How can a nanobody grip a surface where hydrophobic side chains lie among charges of both signs? Burying the former is favorable, while burying a charge without a partner is costly. This site on small nuclear ribonucleoprotein E, from saccharomyceta, poses that problem across helix, strands and loops.

Target: MTGRGGGGGGGRRVLLPPINMIFKLLQTNSTVSIWLYEQIAIRIEGKIRGFDEFMNLVIDDAIEVGQVTKTNETETRRPLGRILLKGDNVSLIQSLSG

Starting nanobody: QVQLVESGGGLVRTGGSLRLSCAASGSDLNVLMTKWYRQAPGLQREWIATILRSGRTFYASSVEGRFTGSRENEETVYLYLNNLEPEDTAVYYCEVLTFSKIEGYWGQGTQVTVSS

Modelled complex:
Amino acid sequence: MTGRGGGGGGGRRVLLPPINMIFKLLQTNSTVSIWLYEQIAIRIEGKIRGFDEFMNLVIDDAIEVGQVTKTNETETRRPLGRILLKGDNVSLIQSLSG
Amino acid sequence: QVQLVESGGGLVRTGGSLRLSCAASGSDLNVLMTKWYRQAPGLQREWIATILRSGRTFYASSVEGRFTGSRENEETVYLYLNNLEPEDTAVYYCEVLTFSKIEGYWGQGTQVTVSS
């Protein structure tokens, strides 16, 4: 796994290492973008409120974000409230602005 | 519907040890994680430890190496306080987060007093 620390500003983040990093995102109340396994049309944004060792995540203030693609010109955002994401559907967790 | 009871506090001398417990009870308890906090008089509440459902633990740097958390079962966790110092004097609280209600449940706290 290759990783790069992010500084100052939004950008692509590499896949975060295991549960210690998820704990840090929870502790800092960071907004994250969660990429879904084999689903590139949408991502989930929100704040991690809870998690377990299987990467099941409880996301607060969750938003479904439809991605801009060649065939989809407009980002869409749909509030979801508080959700549980099953860990086997999570491919990447990206800190936004942090 | 969920009740939390912290216990195990008391008065100890510097260098002493205590075992705190956090017991959750209620129907459909589905614990995600348990967190420990403490609050000394006049200070803000300080997070000190988190115990996941699996028993894996995380600690604040102020207590790492001296305090040890463990999970007995879904309802009960312990916090072992070792090498206590007067600065550890505080009311200790646990917060339980569940899969169904993630806003947390809190107990009334247990007093720990460390004398020199």

Every structure and binding outcome here is computed rather than measured. Numbering is sequential along each chain, not by an antibody scheme. Each design mutates the reference, the best nanobody so far.

What does M33Y+F99V do? M33 in CDR1 and F99 in CDR3 have no assignable contacts, since the starting nanobody cannot be placed reliably on the target.

Result: Predicted binding is reduced. The placement remains uncertain, so contacts cannot explain why.

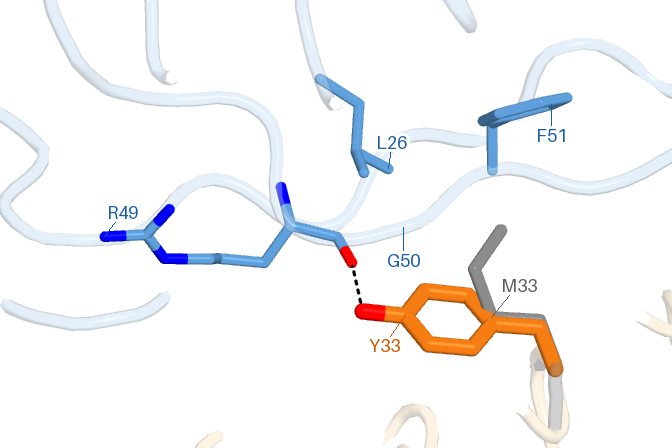
Overlay of M33Y near target L26, R49, G50 and F51, with the old side chain gray, the new one orange and target residues blue. Here and below, any dashes link polar atoms that lie close in one sampled model; a bond that most other predictions lack is treated as absent in the text.

How does L97Y+F99W fare, enlarging two CDR3 side chains whose partners are likewise unknown?

Result: It comes out behind in the prediction, again without a trustworthy pose to interpret.

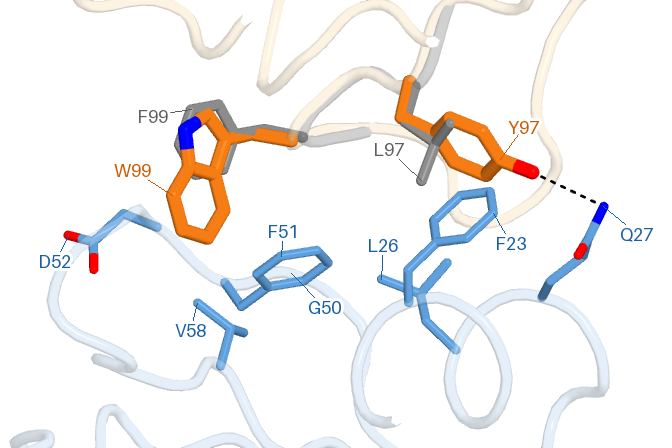
Overlay of L97Y+F99W near target F23, L26, F51 and D52.

What follows from F99Y+G104D, which adds a hydroxyl and a negative charge to the same unplaced CDR3?

Result: Predicted affinity increases greatly, and this becomes the reference. In a now defined pose, Y99 hydrogen-bonds to target D52 and rests against N56 and L84, while D104 forms salt bridges with target R49 and R82. Charge pairing plausibly anchors the loop, though either mutation could contribute.

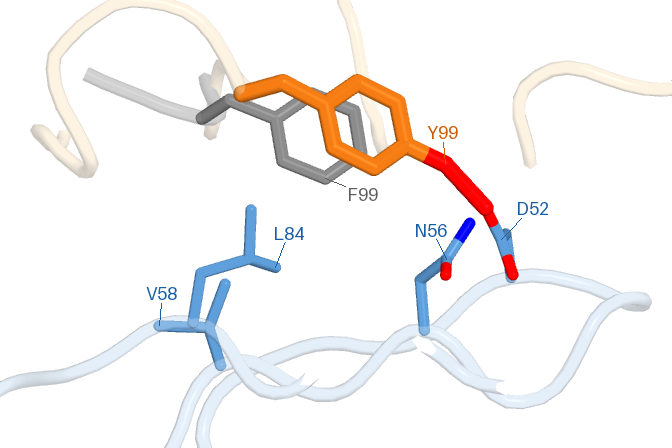
F99Y beside target D52, N56 and L84.

In CDR2, T50 grazes target F23 and R56 hydrogen-bonds to target N20. What does T50F+R56L change?

Result: Predicted binding is essentially unchanged, and the reference stays. F50 meets target L26, L56 brushes target I19, and binder K35 and L52 gain contacts. These gains may offset the lost hydrogen bond.

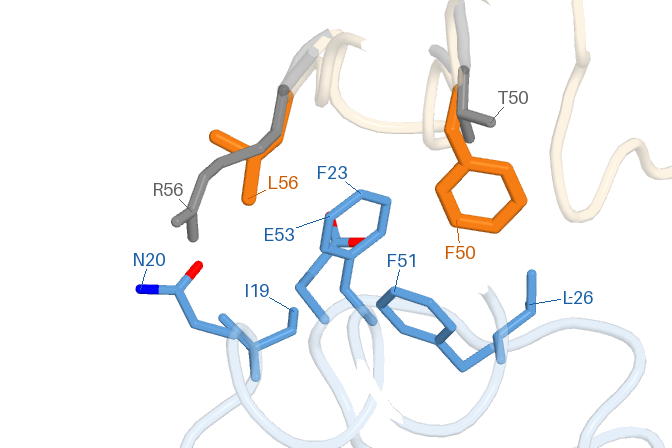
T50F+R56L near target I19, N20, F23 and L26.

Binder L97 lies against target R49 and V58, while D104 pairs with target R49 and R82. What about L97S+D104G?

Result: Predicted affinity is far lower, and the pose becomes unreliable. Removing both a hydrophobic contact and the acid probably leaves CDR3 unanchored.

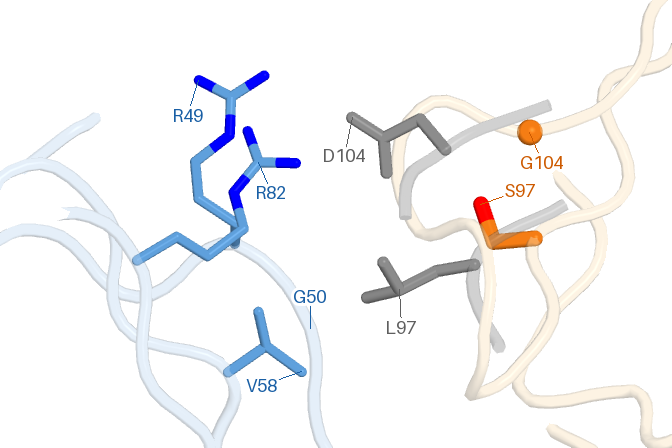
L97S+D104G with target R49, V58 and R82.

F58 in CDR2 covers target I19, N20, F23 and F51, and Y99 touches target D52, N56 and L84. How does F58D+Y99L compare?

Result: It comes out about level in the prediction and is not kept. D58 retains target F23, and L99 retains target L84. Contacts shift elsewhere, and a new salt bridge from binder R53 to target D52 may compensate for the losses.

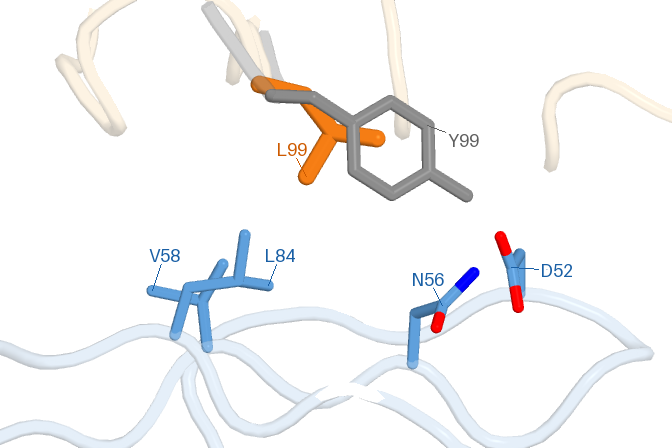
Y99L beside target D52, N56 and L84.

What happens with F58L+D104K, which shrinks that same F58 and reverses the charge facing target R49 and R82?

Result: The pair is predicted to destabilize the complex severely, and no dependable pose remains. Repulsion between lysine and the arginines is a likely cause, especially as the previous design tolerates losing F58.

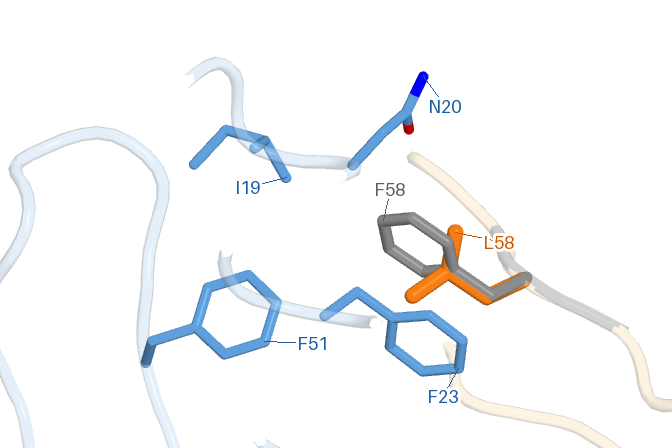
Overlay of F58L near target I19, N20, F23 and F51.

L97E+Y99N puts an acid where leucine meets target R49 and V58, and a small amide where tyrosine meets target D52, N56 and L84. What is the effect?

Result: Predicted binding is sharply reduced, with the placement uncertain. Lost hydrophobic packing may outweigh any attraction between E97 and target R49.

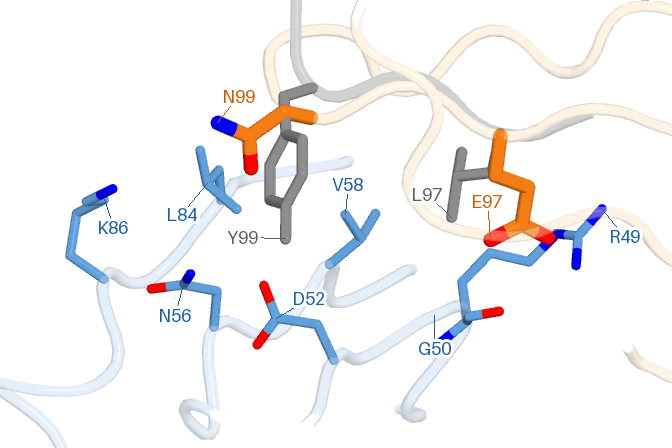
Overlay of L97E+Y99N near target R49, D52, V58 and L84.

S54 in CDR2 hydrogen-bonds to target E53, and L97 still rests on target R49 and V58. Where does S54T+L97Q land?

Result: It falls far behind in the prediction and has no reliable pose. Like serine and glutamate, glutamine may be too polar for position 97, although S54T could share the blame.

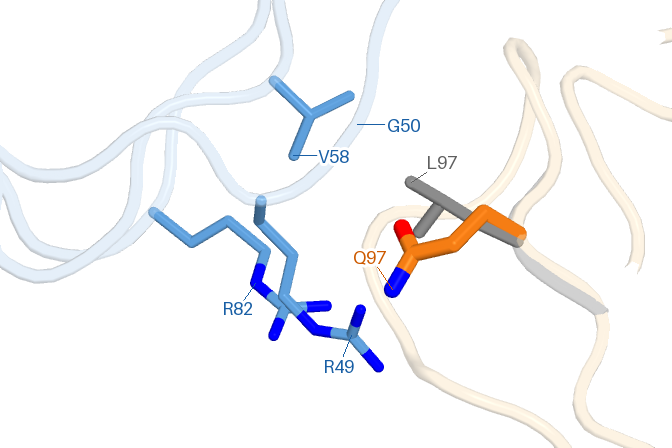
Overlay of L97Q near target R49, G50 and V58.

What does S54H+Y99V do, replacing the serine at target E53 and the tyrosine at target D52, N56 and L84?

Result: Predicted binding is greatly improved, making this the reference. H54 makes a backbone hydrogen bond with target E53 and lies against E53 and F54, while V99 only skims target L84. Binder L32, L52 and R53 gain contact with target D52. A closer CDR2 fit seems likely, whether from the histidine ring, the smaller residue at 99, or both.

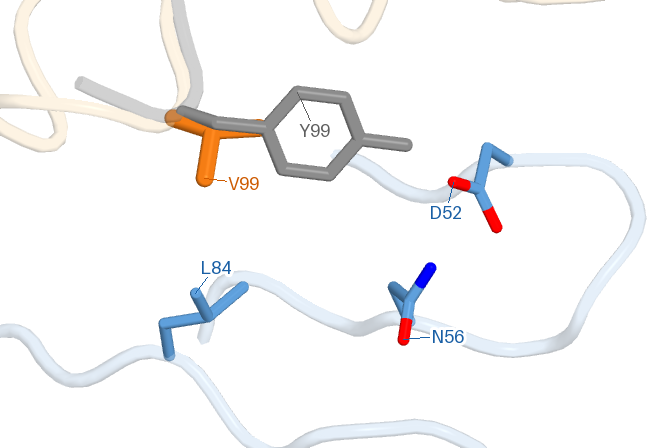
Y99V beside target D52, N56 and L84.

In CDR3, V99 and E103 make only glancing contact with target L84 and R82, respectively. How does V99E+E103R fare?

Result: Predicted affinity is higher, and both mutations join the reference. E99 lies along target L84 and forms a salt bridge with K86, while R103 still only grazes target R82. The new charge pair is a plausible explanation, but its effect is not isolated.

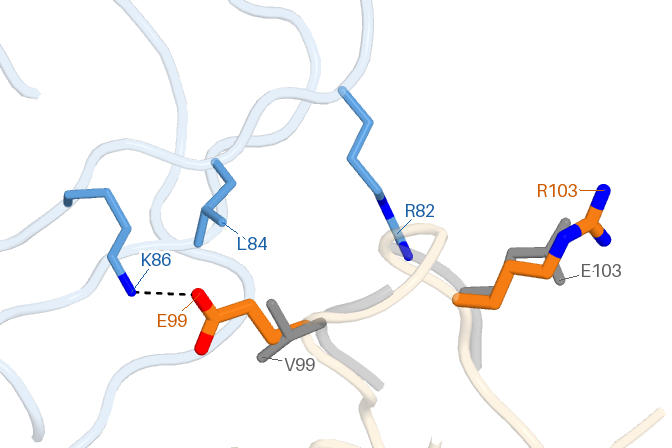
V99E+E103R with target R82, L84 and K86.

H54 contacts target E53 and F54, and E99 contacts target L84 and K86. What comes of H54S+E99M?

Result: Predicted affinity decreases. S54 hydrogen-bonds to target E53 and M99 sits against target N56 and L84, which apparently cannot replace the ring packing and the salt bridge.

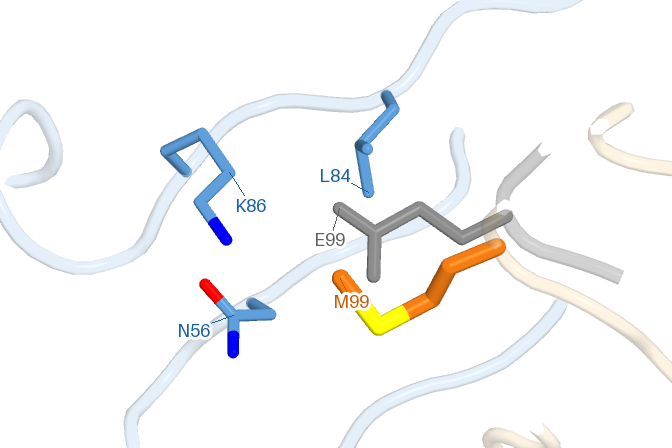
E99M beside target N56, L84 and K86.

In CDR2, L52 nestles among target I19, F51, D52 and E53, and G55 makes a backbone hydrogen bond with target E53. What if both grow, in L52F+G55A?

Result: Predicted binding is much reduced, and the nanobody can no longer be placed with confidence. The ring may crowd the interface, or the loop may need glycine's backbone freedom.

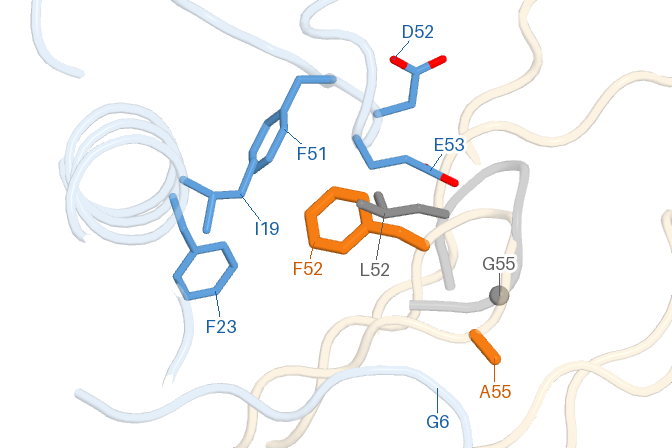
Overlay of L52F+G55A near target I19, F51, D52 and E53.

R103 brushes target R82, while D104 bridges target R49 and R82. How does R103K+D104G compare?

Result: It comes out far behind in the prediction. K103 keeps the light touch, but G104 has no steady partner. Binder L97 also loses target R49, and E99 loses its salt bridge to target K86, suggesting that D104 helps position the surrounding loop.

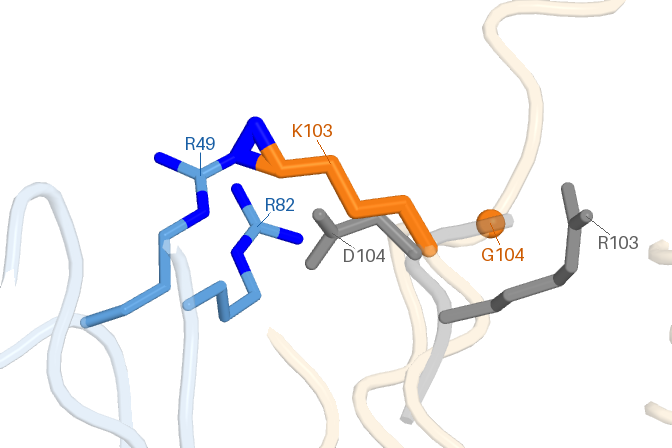
Overlay of R103K+D104G near target R49 and R82.

F58 now lies against target N20, F23 and F51, and D104 holds the same arginines. What does F58V+D104M do?

Result: Predicted affinity decreases steeply. V58 keeps only target F23, and M104 leans on target R49 without pairing its charge. Hydrophobic contact seems a poor substitute for the salt bridges, though reduced packing at 58 may contribute.

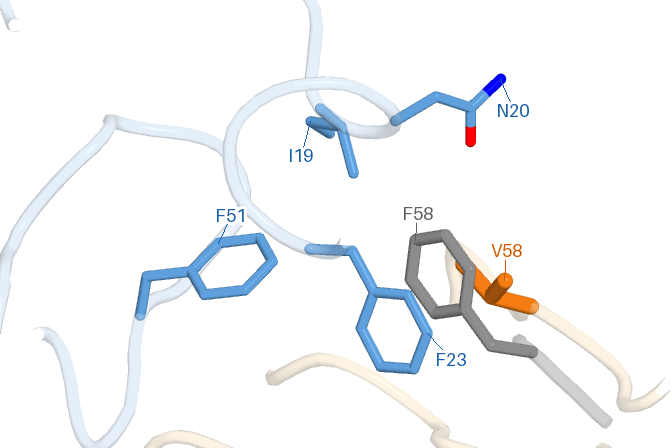
F58V beside target N20, F23 and F51.

L52 touches target I19, F51, D52 and E53, and E95 in CDR3 forms a salt bridge with target R49. What follows from L52N+E95Q?

Result: These amides are predicted to destabilize the complex greatly. The pose changes, with N52 hydrogen-bonding to target Q27 and Q95 to target R49. These bonds probably cannot make up for the lost packing and charge pair.

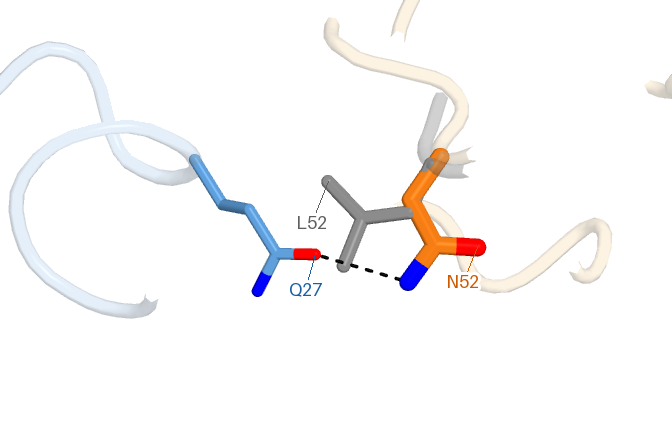
Overlay of L52N near target Q27.

The best design overall carries S54H+F99E+E103R+G104D, with a confidently modelled interface and far higher predicted affinity than the start.

Its sequence: QVQLVESGGGLVRTGGSLRLSCAASGSDLNVLMTKWYRQAPGLQREWIATILRHGRTFYASSVEGRFTGSRENEETVYLYLNNLEPEDTAVYYCEVLTESKIRDYWGQGTQVTVSS

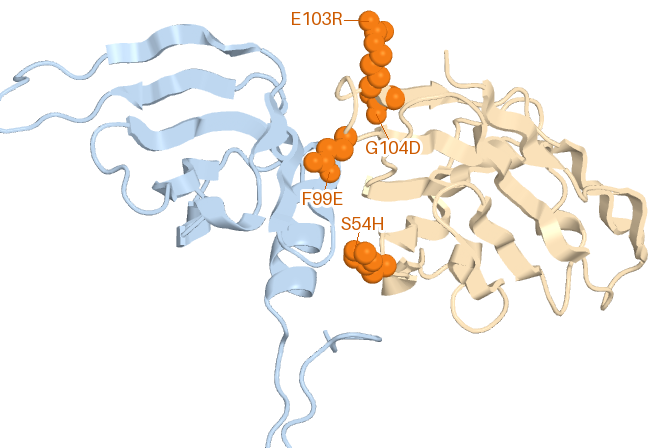
The whole complex, with the target pale blue, the binder pale orange and side chains that differ from the start as orange spheres.

The predictions favor acidic CDR3 side chains facing the target's basic residues: D104 at target R49 and R82, E95 at target R49, and E99 at target K86. Position 99 appears more adaptable, since tyrosine, leucine and valine also occur in designs that hold up. Hydrophobic packing accompanies these charges, with L97 against target R49, G50 and V58, and I102 against target V58, I83 and L84.

In CDR2, they favor leucine at 52, histidine at 54 against target E53 and F54, and glycine at 55. Binder R53 pairs with target D52, and residues 53 to 56 make backbone hydrogen bonds with target E53. Binder F58 and framework W47 cover target F23, though F58 appears replaceable.

The changes to avoid are removing or reversing the charge at 104 and making 97 polar, and probably also neutralizing 95 or altering the fit at 52 and 55. Because the mutations come in pairs, each of these single-position preferences remains an inference.